# A nanobody against nucleoid-associated protein H0X62_14225

The starting design was a 124-residue nanobody (VHH) set against a helix and neighbouring strands of the Bacteroidota nucleoid-associated protein H0X62_14225. All structures and binding effects described here were computed, and none was tested experimentally.

Target sequence (possibly one domain): MFGDMMGKLQEMKQKMEEIKKRLETITVEAEAGDGAITVTANGNKKIVNVNINEEIAKGDKEELEDLLLVAINRALEKAEKVNEAEMQGAASGFLPPEMGG

Starting binder: QVQLQESGGGLVQAGGSLRLSCAASGRTSSLVAMGWFRQAPGKEREFVAAVALNSGSTYYADSVKGRFTISRDNAKNTVFLQMNSLKPEDTAVYYCAGHSGSGAYDRPSSYSYWGKGTQVTVSS

Folding the sequences together gives this model.
Amino acid sequence: MFGDMMGKLQEMKQKMEEIKKRLETITVEAEAGDGAITVTANGNKKIVNVNINEEIAKGDKEELEDLLLVAINRALEKAEKVNEAEMQGAASGFLPPEMGG
Amino acid sequence: QVQLQESGGGLVQAGGSLRLSCAASGRTSSLVAMGWFRQAPGKEREFVAAVALNSGSTYYADSVKGRFTISRDNAKNTVFLQMNSLKPEDTAVYYCAGHSGSGAYDRPSSYSYWGKGTQVTVSS
Repeated sequence: MFGDMMGKLQEMKQKMEEIKKRLETITVEAEAGDGAITVTANGNKKIVNVNINEEIAKGDKEELEDLLLVAINRALEKAEKVNEAEMQGAASGFLPPEMGG
Repeated sequence: QVQLQESGGGLVQAGGSLRLSCAASGRTSSLVAMGWFRQAPGKEREFVAAVALNSGSTYYADSVKGRFTISRDNAKNTVFLQMNSLKPEDTAVYYCAGHSGSGAYDRPSSYSYWGKGTQVTVSS
């Protein structure tokens, strides 16, 4: 009885690690300022790339900071949706979901 | 845009080793990952390995885990695929690919840039 519960806990831990590893390989992209800033995040909600066009980079600092905030938050919202979809698919059983989205 | 050029393919005996290189040029700062795919005659292009260019994290198809190693140079412009313990079923055209947008690293549709490919032939 106790050994069965420990075995199930270990299986859950392994499954969560596999999901986290899978999420690391799924990226989402968002932009701000008509593409002046592009931000890429992964399914673990980590930012993995920021691209800033040269014109905005040489321009007004406050405009750059504002556009970065918008792009980052948009990317993280998309990453959250991917994370939630992958977690819901894993919790609902053995049907491996196609990538949501 | 980004241009990719593979090198290092050739003929090798089963059990042998080969090292592929892929040089990226152009707007390489837009890339988030680079990977290797392969295609044998009559088969679909399949994932082999990928490296996340910022973090250095590596990912492998199950069929090559433990035998192949993907790595990158310090400038992040060149990616390598070290292929050890080669088998005849590894025979294929190997393609370098660049990922700059959305999508999963193991899907060809996630990659916007492709090299012309380099032939790897493993003889028994």

Numbering runs sequentially along each chain, without an antibody scheme. The binder's CDR3 lay along target Thr25 to Glu29, hydrogen bonding through Ser102 and the backbone of Gly101, Gly103 and Tyr105, while its Asp106 formed a salt bridge with target Arg22. In CDR2, Ser57 and Tyr59 hydrogen bonded to target Glu24, and in CDR1, Val32 rested against target Thr40 and Asn49.

Each variant was made from the best design so far, called the parent. Edits always refer to the binder.

## CDR3 beside target Arg22 and Ile26

For the D106L/R107Y variant, predicted binding strength fell sharply. No reliable pose emerged. Replacing Arg107 removed a like charge near target Arg22, but leucine could not supply Asp106's salt bridge to that arginine, which may have mattered more.

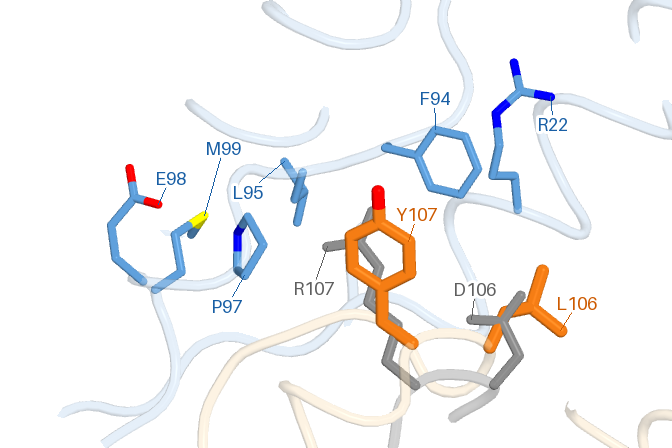
D106L/R107Y near target Arg22 and Phe94, with old side chains gray, new ones orange and target residues blue. Throughout, dashed lines are the polar contacts of just the one model drawn; the discussion ignores those that don't recur across predictions.

Binding was modelled for A104M, and the result was a gain over the parent. Ala104 had only grazed target Arg22, Thr25 and Ile26, whereas methionine packed against Ile26, plausibly because its longer nonpolar side chain could reach it. Binder Val32 and Asn54 also gained packing on target Val48, though Tyr105 lost its packing on target Thr27. This variant became the parent.

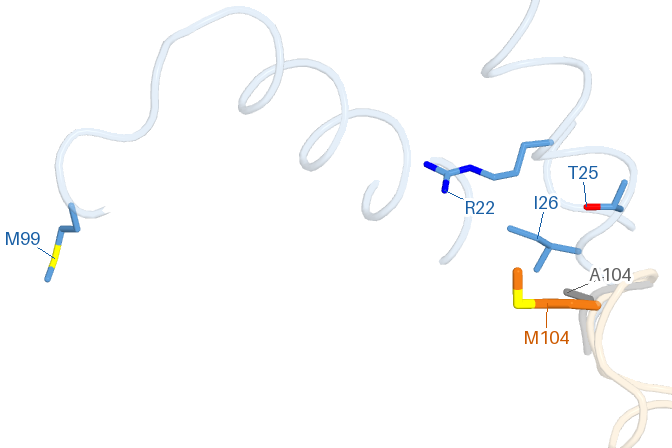
A104M with target Arg22, Thr25, Ile26 and Met99.

## Around target Glu24, Thr27 and Asn49

Y59L/G103K was predicted to underperform the parent by a wide margin. Its placement was uncertain. Tyr59 had packed on target Lys21 and Thr25 and hydrogen bonded to Glu24, a bond leucine cannot make. Gly103 had paired backbone to backbone with target Thr27, where a side chain may not fit.

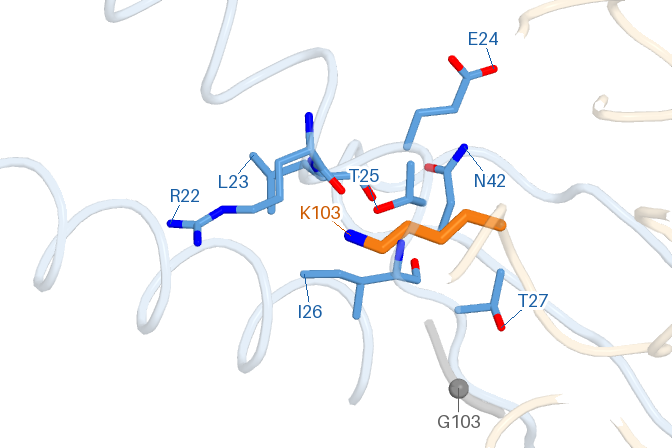
G103K laid onto the parent's pose, near target Thr25, Ile26 and Thr27.

With S30K/S57P, expected binding weakened greatly. Position 30 in CDR1 only brushed target Asn49 as either residue. Proline lacked Ser57's hydrogen bond to target Glu24, and binder Tyr59 lost its bond to Glu24 too, suggesting that CDR2 had been disturbed.

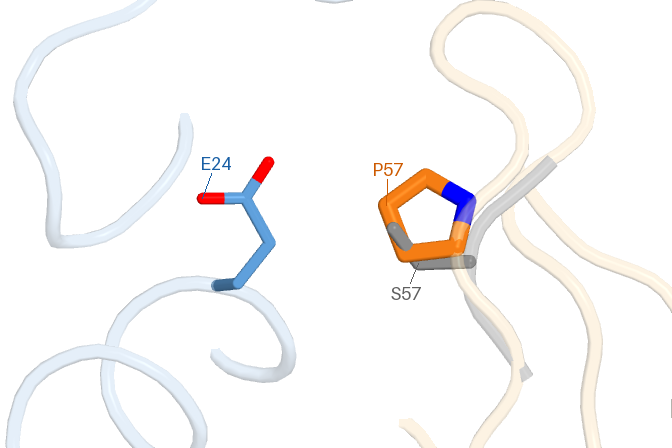
S57P beside target Glu24.

For N54R, the computed result was a loss relative to the parent. Asn54 in CDR2 had packed on target Val48, while arginine hydrogen bonded to target Asn49 and the Val50 backbone. Those bonds apparently did not repay the loss of other binder contacts: Val32 with target Val48, Ser55 with Glu24, and Tyr59 with Lys21.

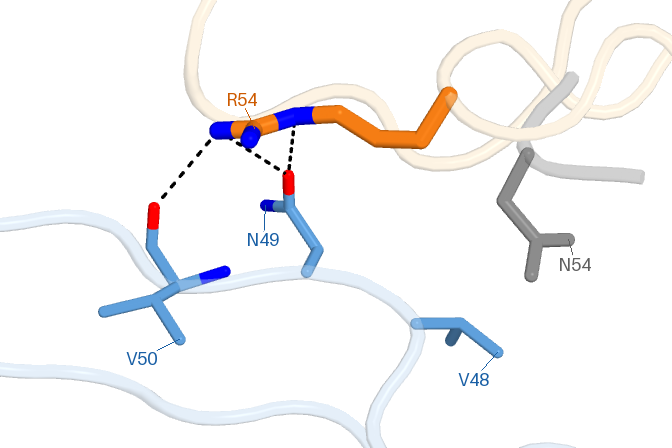
N54R with target Val48, Asn49 and Val50.

## The loops around target Thr25

S57K/Y105N fell far short of the parent in the predictions. Ser57 had bonded to target Glu24, and Tyr105 had both packed on target Thr25 and bonded to its backbone. Although lysine might seem suited to a glutamate, no dependable pose formed; asparagine may have offered Thr25 too little nonpolar surface.

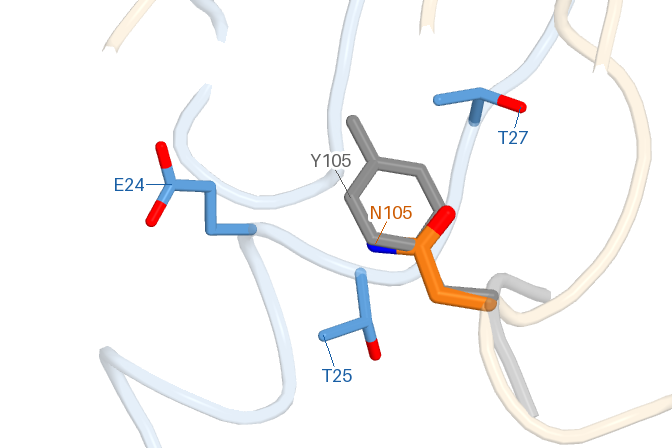
Y105N laid onto the parent's pose, with target Glu24, Thr25 and Thr27.

For M104P/Y105L, modelled binding strength dropped steeply. The binder could not be placed with confidence. The edits removed the methionine against target Ile26 and the ring against target Thr25, and proline at 104 may also have bent the neighbouring backbone out of register.

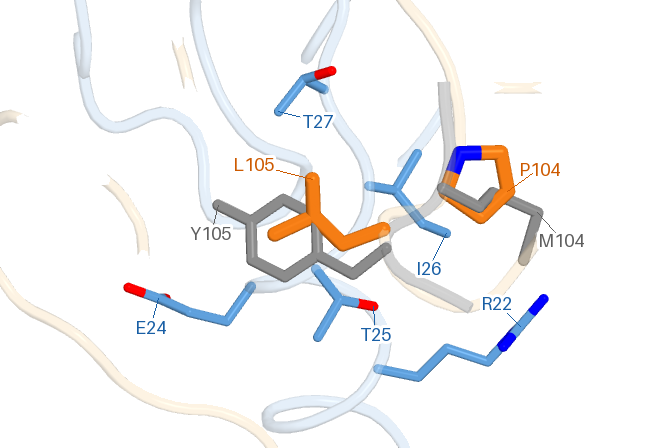
M104P/Y105L near target Arg22, Thr25, Ile26 and Thr27.

The prediction for S30Y/Y59E was a large loss against the parent. No clear pose was found. Ser30 had scarcely met target Asn49, but Tyr59 had bonded to target Glu24, which a glutamate would probably repel.

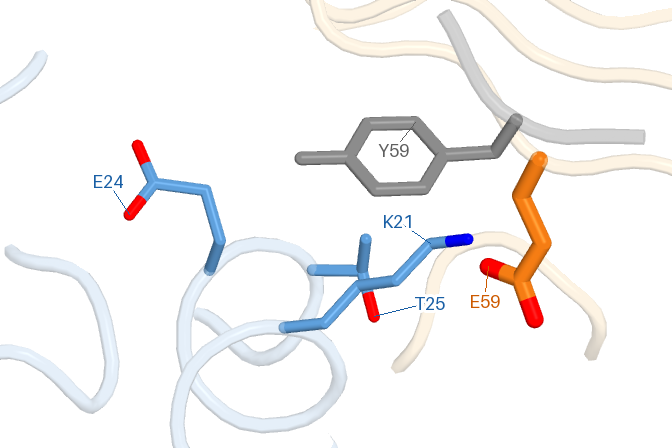
Y59E with target Lys21, Glu24 and Thr25.

G101S/Y105F was computed to underperform the parent. Ser101 kept the backbone bond to target Thr27, and Phe105 kept tyrosine's contacts with target Thr25. Between them, binder Ser102 lost its bond to the target Glu29 backbone, but the contacts did not clearly explain the decline.

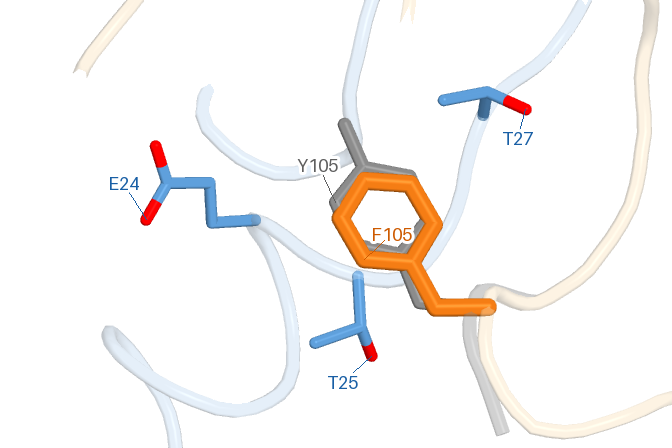
Y105F with target Glu24, Thr25 and Thr27.

For Y105P alone, predicted binding weakened. Proline packed on target Thr25 and Ile26 but, having no amide hydrogen, gave up the backbone bond to Thr25. The pose shifted: binder Ala52, Ser55 and Ser57 gained packing on target Glu24, while Ser29, Val32 and Asn54 lost contacts with target Asn49, Thr40 and Val48, respectively.

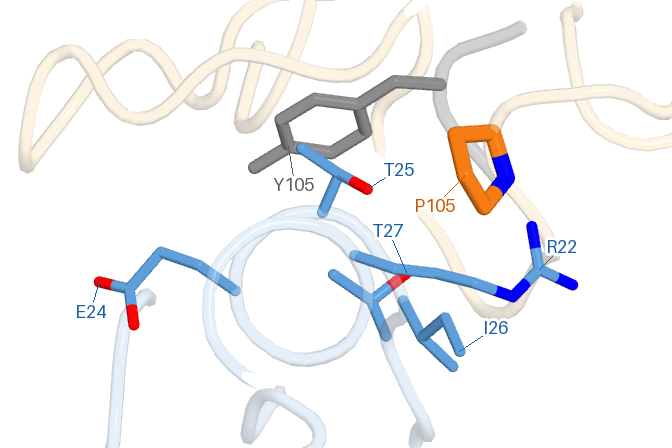
Y105P among target Arg22, Thr25, Ile26 and Thr27.

Modelling S55P/G103T gave a large loss relative to the parent. The pose was left unresolved. Proline removed the Ser55 hydroxyl from beside target Glu24, and branched threonine may have crowded the backbone pairing that Gly103 had made with target Thr27.

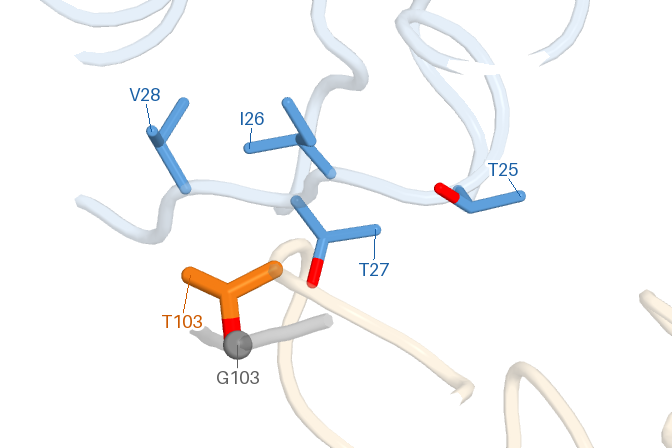
G103T laid onto the parent's pose, along target Thr25 to Val28.

T58P/Y105P was predicted to outperform the parent. Pro105 again traded the backbone bond for packing on target Thr25 and Ile26, and position 58 only skimmed target Lys21 before and after. Binder Ser57 went from bonding to target Glu24 to packing on it, and Val32 gained packing on target Thr27. Since Y105P alone had lost ground, T58P made the difference in this combination, perhaps by stiffening CDR2. Both edits were carried forward.

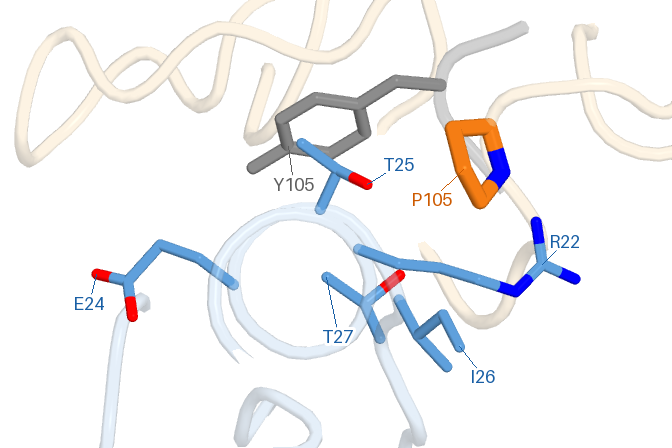
Y105P, from the T58P/Y105P variant, with target Arg22, Thr25, Ile26 and Thr27.

## The target strand at Val28 and the helix face

With S100K/S102A, expected binding strength grew. Ser100 had been marginally close to target Glu29 and Thr40, and lysine made no lasting contact. Ala102 kept serine's packing on target Val28 without its bond to the Glu29 backbone. A methyl group may suit valine, but the contacts left the gain unexplained. This variant became the parent.

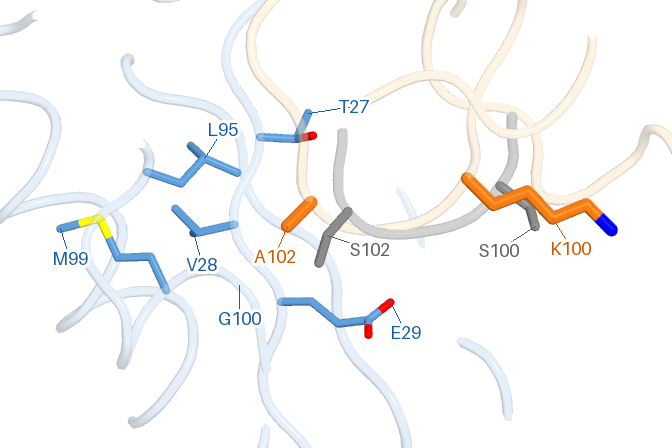
S100K/S102A near target Thr27, Val28 and Glu29.

For Y59N/D106G, the modelled result was a heavy loss against the parent. No trustworthy pose remained. Binder Tyr59 by then packed on target Arg22, the salt-bridge partner of Asp106, so the edits probably deprived that arginine of both ring and countercharge.

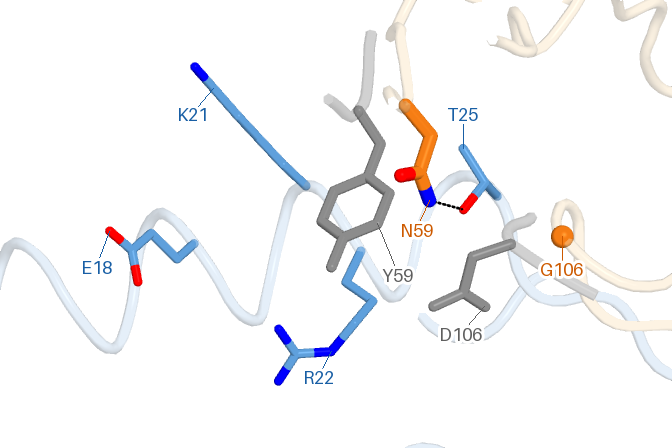
Y59N/D106G with target Glu18, Lys21, Arg22 and Thr25.

Y59R/G101H was computed to perform far below the parent. It had no well-defined placement. Arginine put a like charge where Tyr59 had met target Arg22, and histidine added bulk where the Gly101 backbone had bonded to target Thr27. Either could have been responsible.

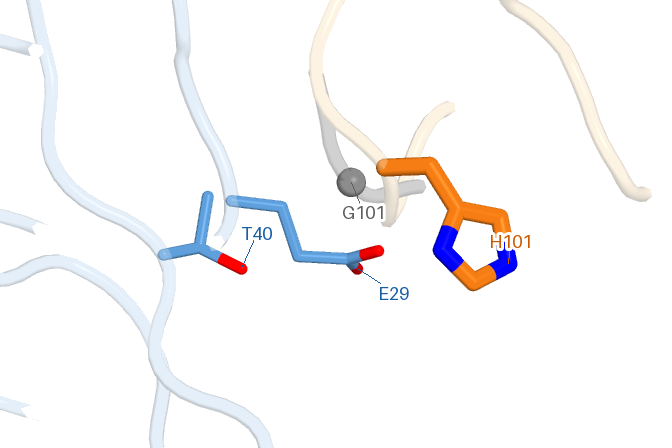
G101H near target Glu29 and Thr40.

For S57W/D106Q, predicted binding strength shrank greatly. The model settled on no convincing pose. Tryptophan may have been too large for Ser57's place against target Glu24, and glutamine lacked the charge with which Asp106 had paired with target Arg22.

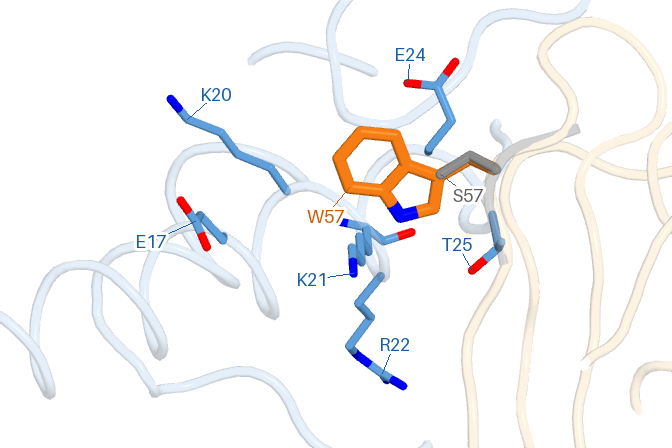
S57W laid onto the parent's pose, near target Lys21, Arg22, Glu24 and Thr25.

## The resulting interface

The best design carried T58P/S100K/S102A/A104M/Y105P. It had a confidently modelled interface and was predicted to bind far better than the start.

Final binder: QVQLQESGGGLVQAGGSLRLSCAASGRTSSLVAMGWFRQAPGKEREFVAAVALNSGSPYYADSVKGRFTISRDNAKNTVFLQMNSLKPEDTAVYYCAGHKGAGMPDRPSSYSYWGKGTQVTVSS

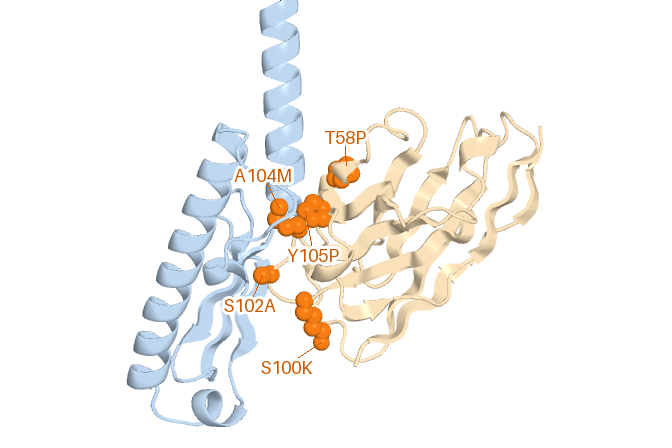
The whole final complex, with the target pale blue, the binder pale orange and side chains that differ from the start as orange spheres.

The predictions favored a CDR3 lying close along the target strand, with glycines at 101 and 103 bonding to Thr27 and nonpolar side chains nearby: Ala102 on target Val28 and Met104 on Ile26. Pro105, against target Thr25 and Ile26, was favored when accompanied by Pro58.

On the helix, they favored an acid at binder 106 and tyrosine at 59 for target Arg22, and small residues at 52, 55 and 57 around target Glu24, with Ser55 supplying a hydrogen bond. Binder Val32 and Asn54 covered target Val48, and framework Lys65 formed a salt bridge with target Glu18, though no edit probed Val32 or Lys65.

The predictions disfavored arginine at 54. They also disfavored every variant that replaced Ser55, Ser57, Tyr59, Gly101, Gly103 or Asp106, but those edits always came in pairs, so the need for each individual residue remained an inference.